An antibody Fv against a DUF504 domain-containing protein

We start with an antibody Fv that sits across strands and loops of its target, a DUF504 domain-containing protein from Chloroflexota, using both its heavy chain (HC) and its light chain (LC). All structures and binding outcomes here are model predictions, so experiments might show something different.

The target sequence is: MITLLVHINNAEPIKLDVDTVPEPTDSVLIGKNPREKTEREVGWIEDGVTTIVLPWHRINYIEILPAPSDETEFPMPFRDS

The starting design is: VH: EVQLVQSGAEVKKPGSSVKVSCKASGYSFPTDAISWVRQAPGQGLEWMGVIILIFDIINYAQKFQGRVTITADESTSTAYMELSSLRSEDTAVYYCARKNFLAWKSVTYWGQGTLVTVSS VL: NFMLTQPHSVSESPGKTVTISCTRSSGLIKLYAVQWYQQRPGSAPTTVIYEYKNRPSGVPDRFSGSIDSSSNSASLTISGLKTEDEADYYCQSAAGQANPGVFGGGTKLTVL

Backbone model:
């Protein structure tokens, strides 16, 4: 699972979860579990919405966030147990 | 439960075309990603392409670009794969595979396969 | 354009553990969803792992998936091997949100 921070025109950025990052040939951005950067519910999204589809023209840019749980593995080899 | 039922086995001559159908049961067909995958005798799985009906998205593997056509009929919940200019090396079992494109944590389900034999 | 490399075959005794690797030749594997499929002789494939580590309903918890970013690989691990696990196993890794991607070459698992 990958978390994106999506900067949308005329709105505060939102977090979306994806299983695969978008590619240049994808027609839209599809993401799950939309939420504010602070992890709160997004006020302009209906309650219970779990999937959001965004056309590229509504997006300024996307940040691919590091995965905290997957990134807790240390690169240091001596912490192997 | 989702079922994918494919059309029956076919025997074709080189240079001809084959069209395999894949009928989906269940409620999610327009939001499904339907892939076509083939397996030559004794060989591995080879991805051919995908259709996602709700977005009119069709992607083909480069190897099959120009020979494969993937279509779907929403009214019958049926996807089709047509392979043209058939050769003996196109002899394979052809599978359709379905995953809901919009659902979270969606599992891929496979059709039973369709044997296409290309011989003179 | 990428390839997924799997070992051609692996074998192990009942009750033991086996790991099947799937190495992606380009693009970071952690950014492109990985599926694992089991295919018994004469049968269509079935999904045993989706999206790196998730098990479909009905798949035993002795099947697990993982990734290793340093080798750019995904792995399928089967613990407590049973004779019914003898099959071909394929990985698949996405090429985009609307592109499920290519398959690995497959691994024949023999349970002796």
């Amino acid at each position: 699972m990958i978390t994106l921070l999506v900067h949308i025109n005329n709105a505060e950025p939102i977090k979306l979860d994806v299983d695969t990052v978008p590619e240049p040939t994808d027609s839209v951005l599809i993401g799950k579990n939309p939420r504010e950067k602070t992890e709160r519910e997004v006020g302009w999204i209906e309650d219970g919405v779990t999937t959001i589809v965004l056309p590229w023209h509504r997006i300024n840019y996307i940040e691919i966030l590091p995965a905290p749980s997957d990134e807790t593995e240390f690169p240091m080899p001596f912490r192997d147990s | 439960e989702v079922q994918l039922v494919q059309s029956g086995a076919e025997v074709k001559k080189p240079g001809s075309s084959v069209k395999v159908s894949c009928k989906a049961s269940g409620y999610s067909f327009p939001t499904d990603a339907i892939s076509w995958v083939r397996q030559a005798p004794g060989q591995g799985l080879e991805w051919m392409g995908v259709i996602i009906l709700i977005f009119d998205i069709i992607n083909y593997a480069q190897k099959f670009q120009g020979r494969v056509t993937i279509t779907a009929d929403e009214s019958t919940s049926t996807a089709y794969m047509e392979l043209s200019s058939l050769r003996s090396e196109d002899t394979a079992v052809y599978y359709c595979a379905r995953k809901n494109f919009l659902a979270w944590k969606s599992v891929t389900y496979w059709g039973q396969g369709t044997l296409v034999t290309v011989s003179s | 354009n990428f390839m997924l490399t799997q070992p051609h075959s692996v074998s192990e005794s009942p009750g033991k553990t086996v790991t099947i690797s799937c190495t992606r030749s380009s693009g970071l594997i952690k950014l492109y969803a990985v599926q694992w499929y089991q295919q018994r002789p004469g049968s269509a494939p079935t999904t045993v792992i989706y999206e790196y580590k998730n098990r479909p309903s009905g798949v035993p918890d002795r099947f697990s998936g993982s990734i290793d970013s340093s080798s750019n690989s995904a792995s399928l691990t089967i613990s407590g091997l049973k004779t019914e696990d003898e099959a071909d196993y394929y990985c698949q890794s996405a090429a985009g949100q609307a592109n499920p991607g290519v398959f690995g070459g497959g691994t024949k698992l023999t349970v002796l």

Numbering runs sequentially along each chain. LC L31, Y32 and A33 lie along target residues D19 to E23, with LC L31 and A33 pairing backbone to backbone with target V21 and D19. LC Q97 hydrogen bonds to the backbone of target T20 and I30. HC F55 rests on a hydrophobic patch of target V28, I30 and V53, and HC CDR3 lies alongside. Each trial modifies the best design so far, which I call the template.

Trial 1 is HC K99Y + LC A95R. The lysine only grazes target D19, and the alanine grazes target E23. The way I see it, the pair is a predicted loss for binding, so the template stays. The model cannot place this variant reliably. Crowding by larger side chains is plausible, but I cannot say which substitution is responsible.

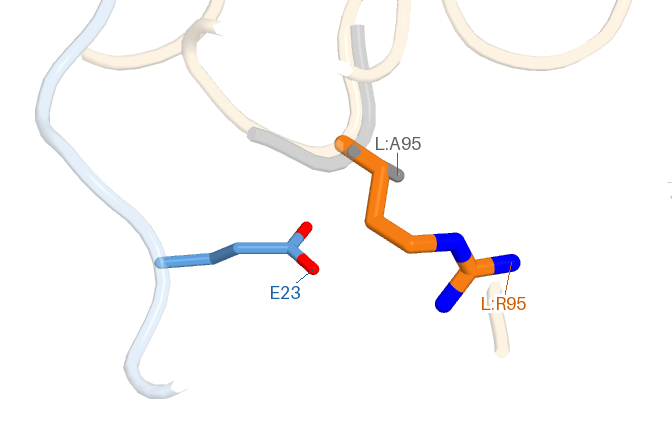
LC A95R is shown near target E23, with the old side chain gray, the new one orange and the target residue blue. Each close-up shows one of several predicted models, with close polar atoms joined by dashes; the discussion ignores those that don't recur across predictions.

Trial 2 is LC Y52F + LC A98L. The tyrosine brushes target D19, while the alanine's backbone hydrogen bonds to target D26. Note that the pair is expected to strengthen the complex, and it becomes the template. LC F52 now packs against target D19, and LC L98 keeps the backbone bond while covering target D26 and S27. Added packing probably helps, though the two substitutions cannot be separated.

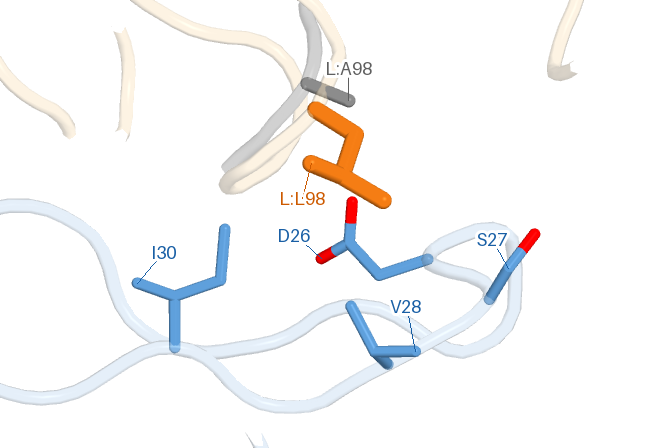
LC A98L is shown with target D26, S27, V28 and I30.

Trial 3 is HC I57T + HC W104Q. The isoleucine just reaches target S27, and the tryptophan skims target K32 and N33. Under this pair, the predicted affinity moves upward, and both are carried forward. HC T57 hydrogen bonds to target S27, while HC Q104 sits lightly by target K32 and T50. I infer that polar side chains suit these polar surroundings, although either substitution could account for the gain.

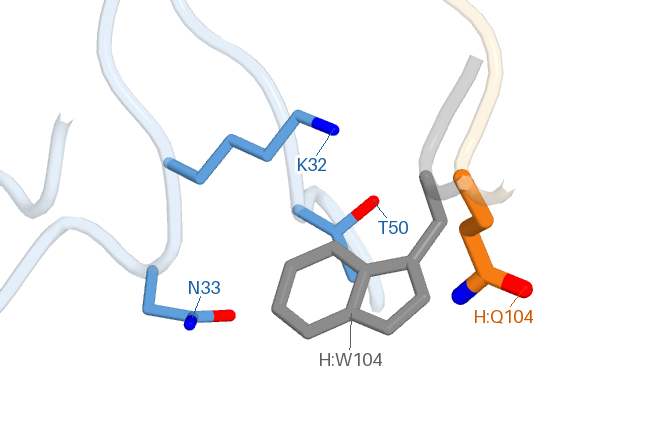
HC W104Q is shown with target K32, N33 and T50.

Trial 4 is LC A33P + LC F52M. The alanine's backbone bonds to target D19 and T20, and both old residues pack against that aspartate. Consider the prediction, in which binding worsens greatly, so we keep the template. No dependable pose emerges. Proline lacks an amide hydrogen and constrains the backbone, which could disrupt the pairing, but the methionine may also contribute.

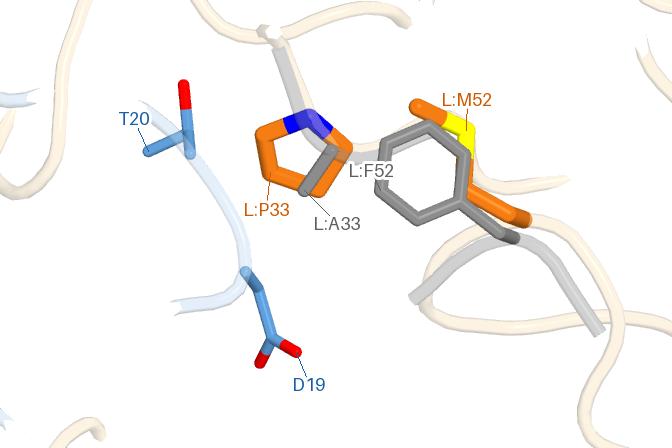
LC A33P + LC F52M is shown with target D19 and T20.

Trial 5 is LC A33L alone, replacing the same alanine against target D19 and T20. The calculation places it far below the template. Yet leucine keeps the alanine's contacts, and others appear, including a salt bridge from LC E51 to target K32. The contacts do not explain the loss. My guess is that this position has room only for something small.

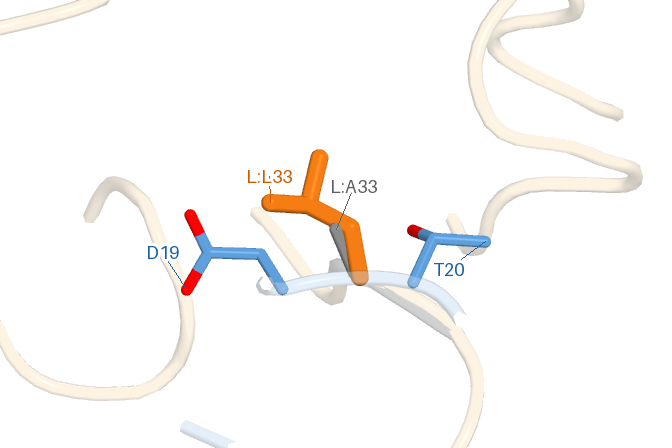
LC A33L is shown with target D19 and T20.

Trial 6 is LC G96H, at a glycine in faint contact with target T20, E23 and D26. From what the model says, it likely diminishes binding a great deal, and we leave it behind. The variant has no reliable pose. Perhaps the ring does not fit, or the loop needs a backbone shape that glycine adopts more easily.

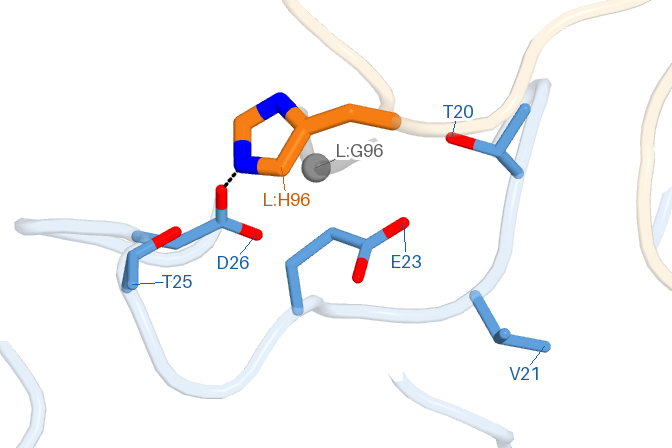
LC G96H is shown with target T20, V21, E23, T25 and D26.

Trial 7 is HC F101I, where the phenylalanine packs against target I30. The way I see it, this is a predicted gain for binding, and it joins the template. The isoleucine only grazes target I30, and HC T57 loses its hydrogen bond to target S27, so the contacts offer no explanation. A smaller residue may let the surrounding loop settle better.

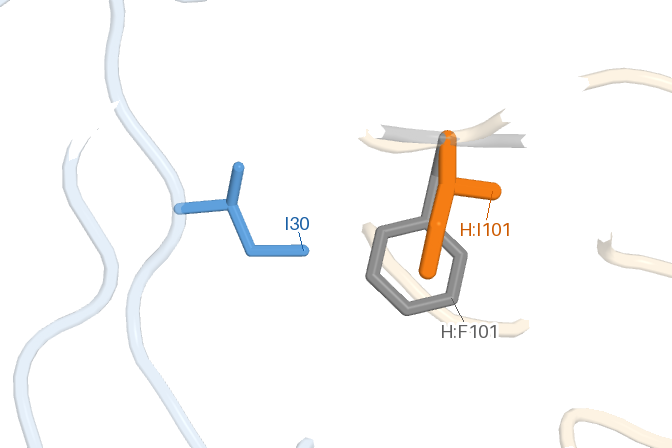
HC F101I is shown with target I30.

Trial 8 is HC A103E + HC Q104N. In the current template, both old residues hydrogen bond through their backbones to target K32. The pair is expected to leave the strength of the complex about unchanged, so the template stands. HC E103 keeps its backbone bond but forms no salt bridge, and HC N104 merely brushes target K32, N33 and T50. An acid near a lysine apparently guarantees nothing.

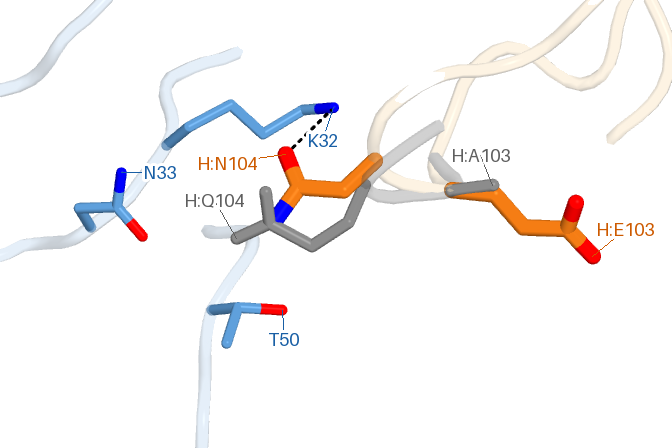
HC A103E + HC Q104N is shown with target K32, N33 and T50.

Trial 9 is HC A103E + LC A95N. The first alanine has that backbone bond to target K32, and the second grazes target E23. Under this pair, the computed affinity moves sharply downward, and neither is kept. Both positions retain their contacts, but packing is lost between LC F52 and target D19, and between LC Q97 and target T20. Since HC A103E was tolerated in trial 8, I suspect the asparagine disturbs LC CDR3, though it is not tested alone.

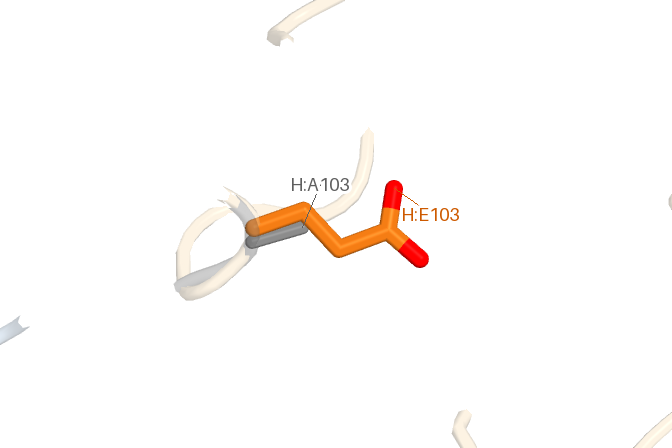
HC A103E is shown, with no target residue close enough to be drawn.

Trial 10 is HC Q104L + LC K30R. The glutamine's backbone bonds to target K32, and the lysine lies loosely by target I2, T72 and E73. Consider this pair, which in the model tends to leave binding alone; the template stays. HC L104 keeps the backbone bond, and LC R30 forms a salt bridge with target D70. Such a bridge may be worth little if water competes for both charges.

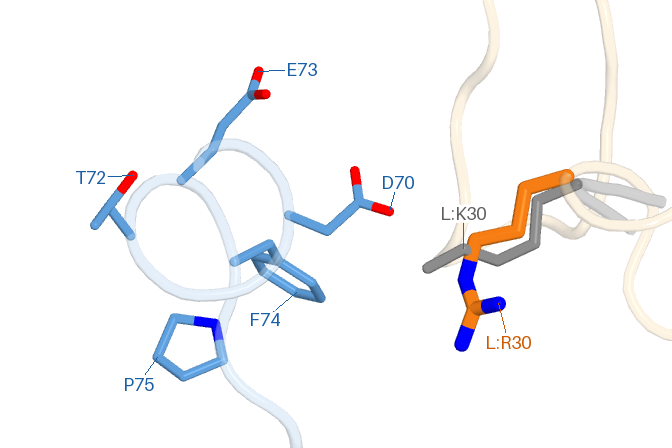
LC K30R is shown with target D70, T72, E73, F74 and P75.

Trial 11 is LC Q97W. The glutamine bonds to the backbone of target T20 and I30, packs against both and target P22, and bonds through its own backbone to target D26. The prediction places tryptophan far below the template. It yields no trustworthy pose, presumably because a bulky indole cannot reproduce an amide that both donates and accepts hydrogen bonds.

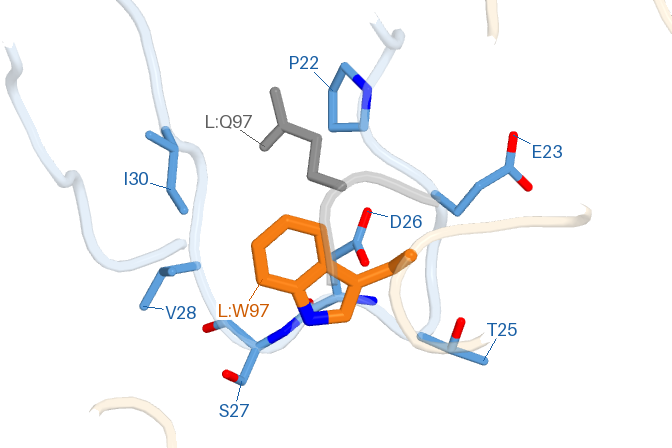
LC Q97W is laid onto the template's pose, among target P22, E23, D26, V28 and I30.

Trial 12 is HC Q104H + LC Y32N. The glutamine's backbone bonds to target K32, while the tyrosine lies against target V21 and E23 and hydrogen bonds to the latter. From what the model says, the pair likely diminishes binding severely, so it is dropped. HC H104 keeps its bond, but LC N32 only skims target D19, T20 and E23. Losing the tyrosine looks the likelier cause, though the trial does not isolate it.

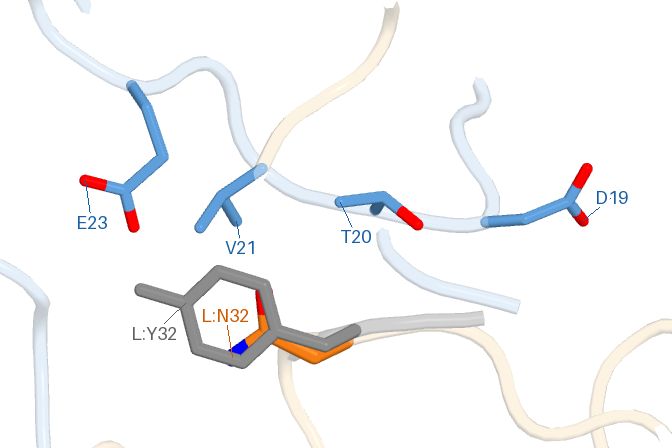
LC Y32N is shown with target D19, T20, V21 and E23.

Trial 13 is LC K30R alone, at the lysine that brushes target I2, T72 and E73. The way I see it, this is a predicted non-event for binding, and lysine stays. This time arginine only grazes target I2, which suggests that its earlier salt bridge is not a stable feature.

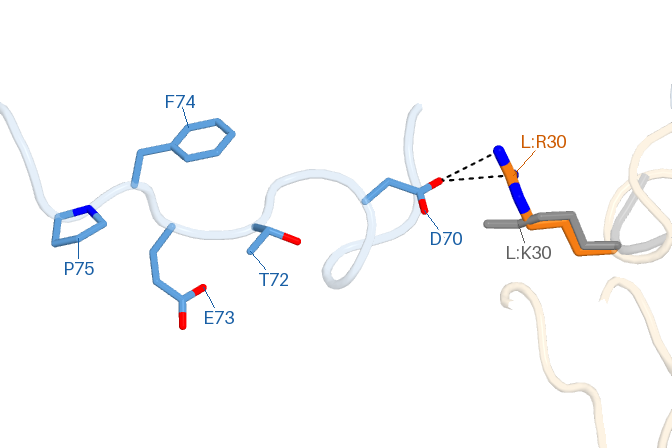
LC K30R is shown beside target D70 and T72 to P75.

Trial 14 is LC L28F + LC Q97G. The leucine has no consistent target contact, whereas the glutamine engages target T20, P22, D26 and I30. Note that the pair is expected to weaken the complex greatly, and the template holds. No reliable pose results. Removing the glutamine side chain is the probable cause, in line with trial 11, although the phenylalanine could also matter.

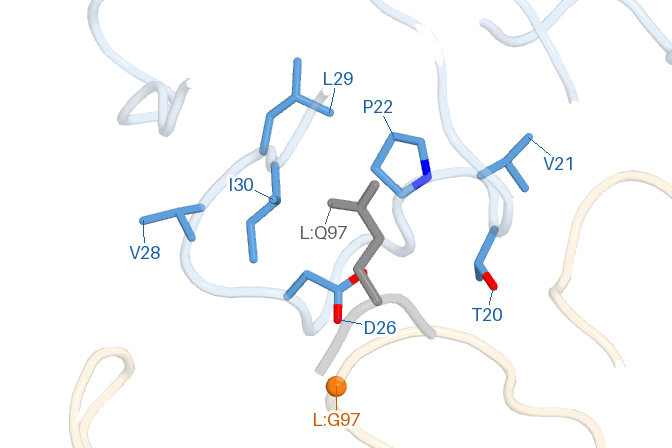
LC Q97G is shown with target T20 to P22, D26 and V28 to I30.

Trial 15 is HC F55I + LC K30Y. The phenylalanine covers target V28, I30 and V53, and the lysine brushes target I2, T72 and E73. Under this pair, the predicted affinity moves downward, so neither is adopted. HC I55 packs against only target V28, LC Y30 grazes target I2, and HC L102 loses its packing against target I30. Hydrogen bonds appear from HC T57 to target S27 and from HC Q104 to target T50, but seem not to repay the lost hydrophobic cover. The tyrosine's share is unknown.

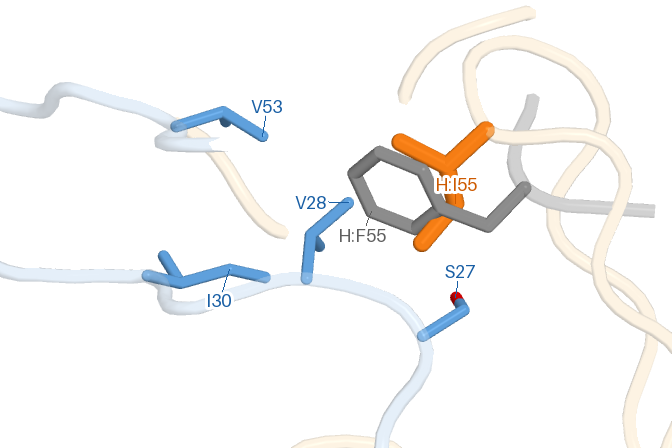
HC F55I is shown with target S27, V28, I30 and V53.

The best design overall comes from trial 7 and is predicted to bind far better than the start. It carries HC I57T + HC F101I + HC W104Q + LC Y52F + LC A98L.

Its sequence is: VH: EVQLVQSGAEVKKPGSSVKVSCKASGYSFPTDAISWVRQAPGQGLEWMGVIILIFDTINYAQKFQGRVTITADESTSTAYMELSSLRSEDTAVYYCARKNILAQKSVTYWGQGTLVTVSS VL: NFMLTQPHSVSESPGKTVTISCTRSSGLIKLYAVQWYQQRPGSAPTTVIYEFKNRPSGVPDRFSGSIDSSSNSASLTISGLKTEDEADYYCQSAAGQLNPGVFGGGTKLTVL

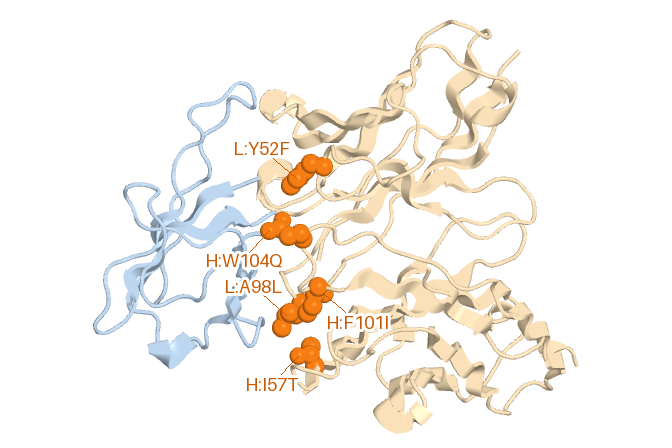
The whole final complex is shown with the target pale blue, the binder pale orange and the side chains that differ from the start as orange spheres.

So what does this target want? The predictions favor a binder whose LC L31 and A33 pair with the backbone of target V21 and D19, with a small side chain at LC 33 and a tyrosine at LC 32 reaching target E23. They favor glutamine at LC 97 to bridge target T20 and I30, preceded by the small LC A95 and G96. They also lean toward an aromatic ring at HC 55 over target V28, I30 and V53, with HC L102 packed alongside.

Around that core, the predictions favor LC F52 together with LC L98, the polar pair HC T57 and Q104, and isoleucine over phenylalanine at HC 101. HC 103 and 104 hold target K32 through their backbones and appear more tolerant, while LC 30 accepts lysine or arginine. The things to avoid, as modelled, are added bulk at LC 33, 95 and 96, proline in the paired backbone, replacement of LC Q97, and loss of the rings at LC 32 and HC 55.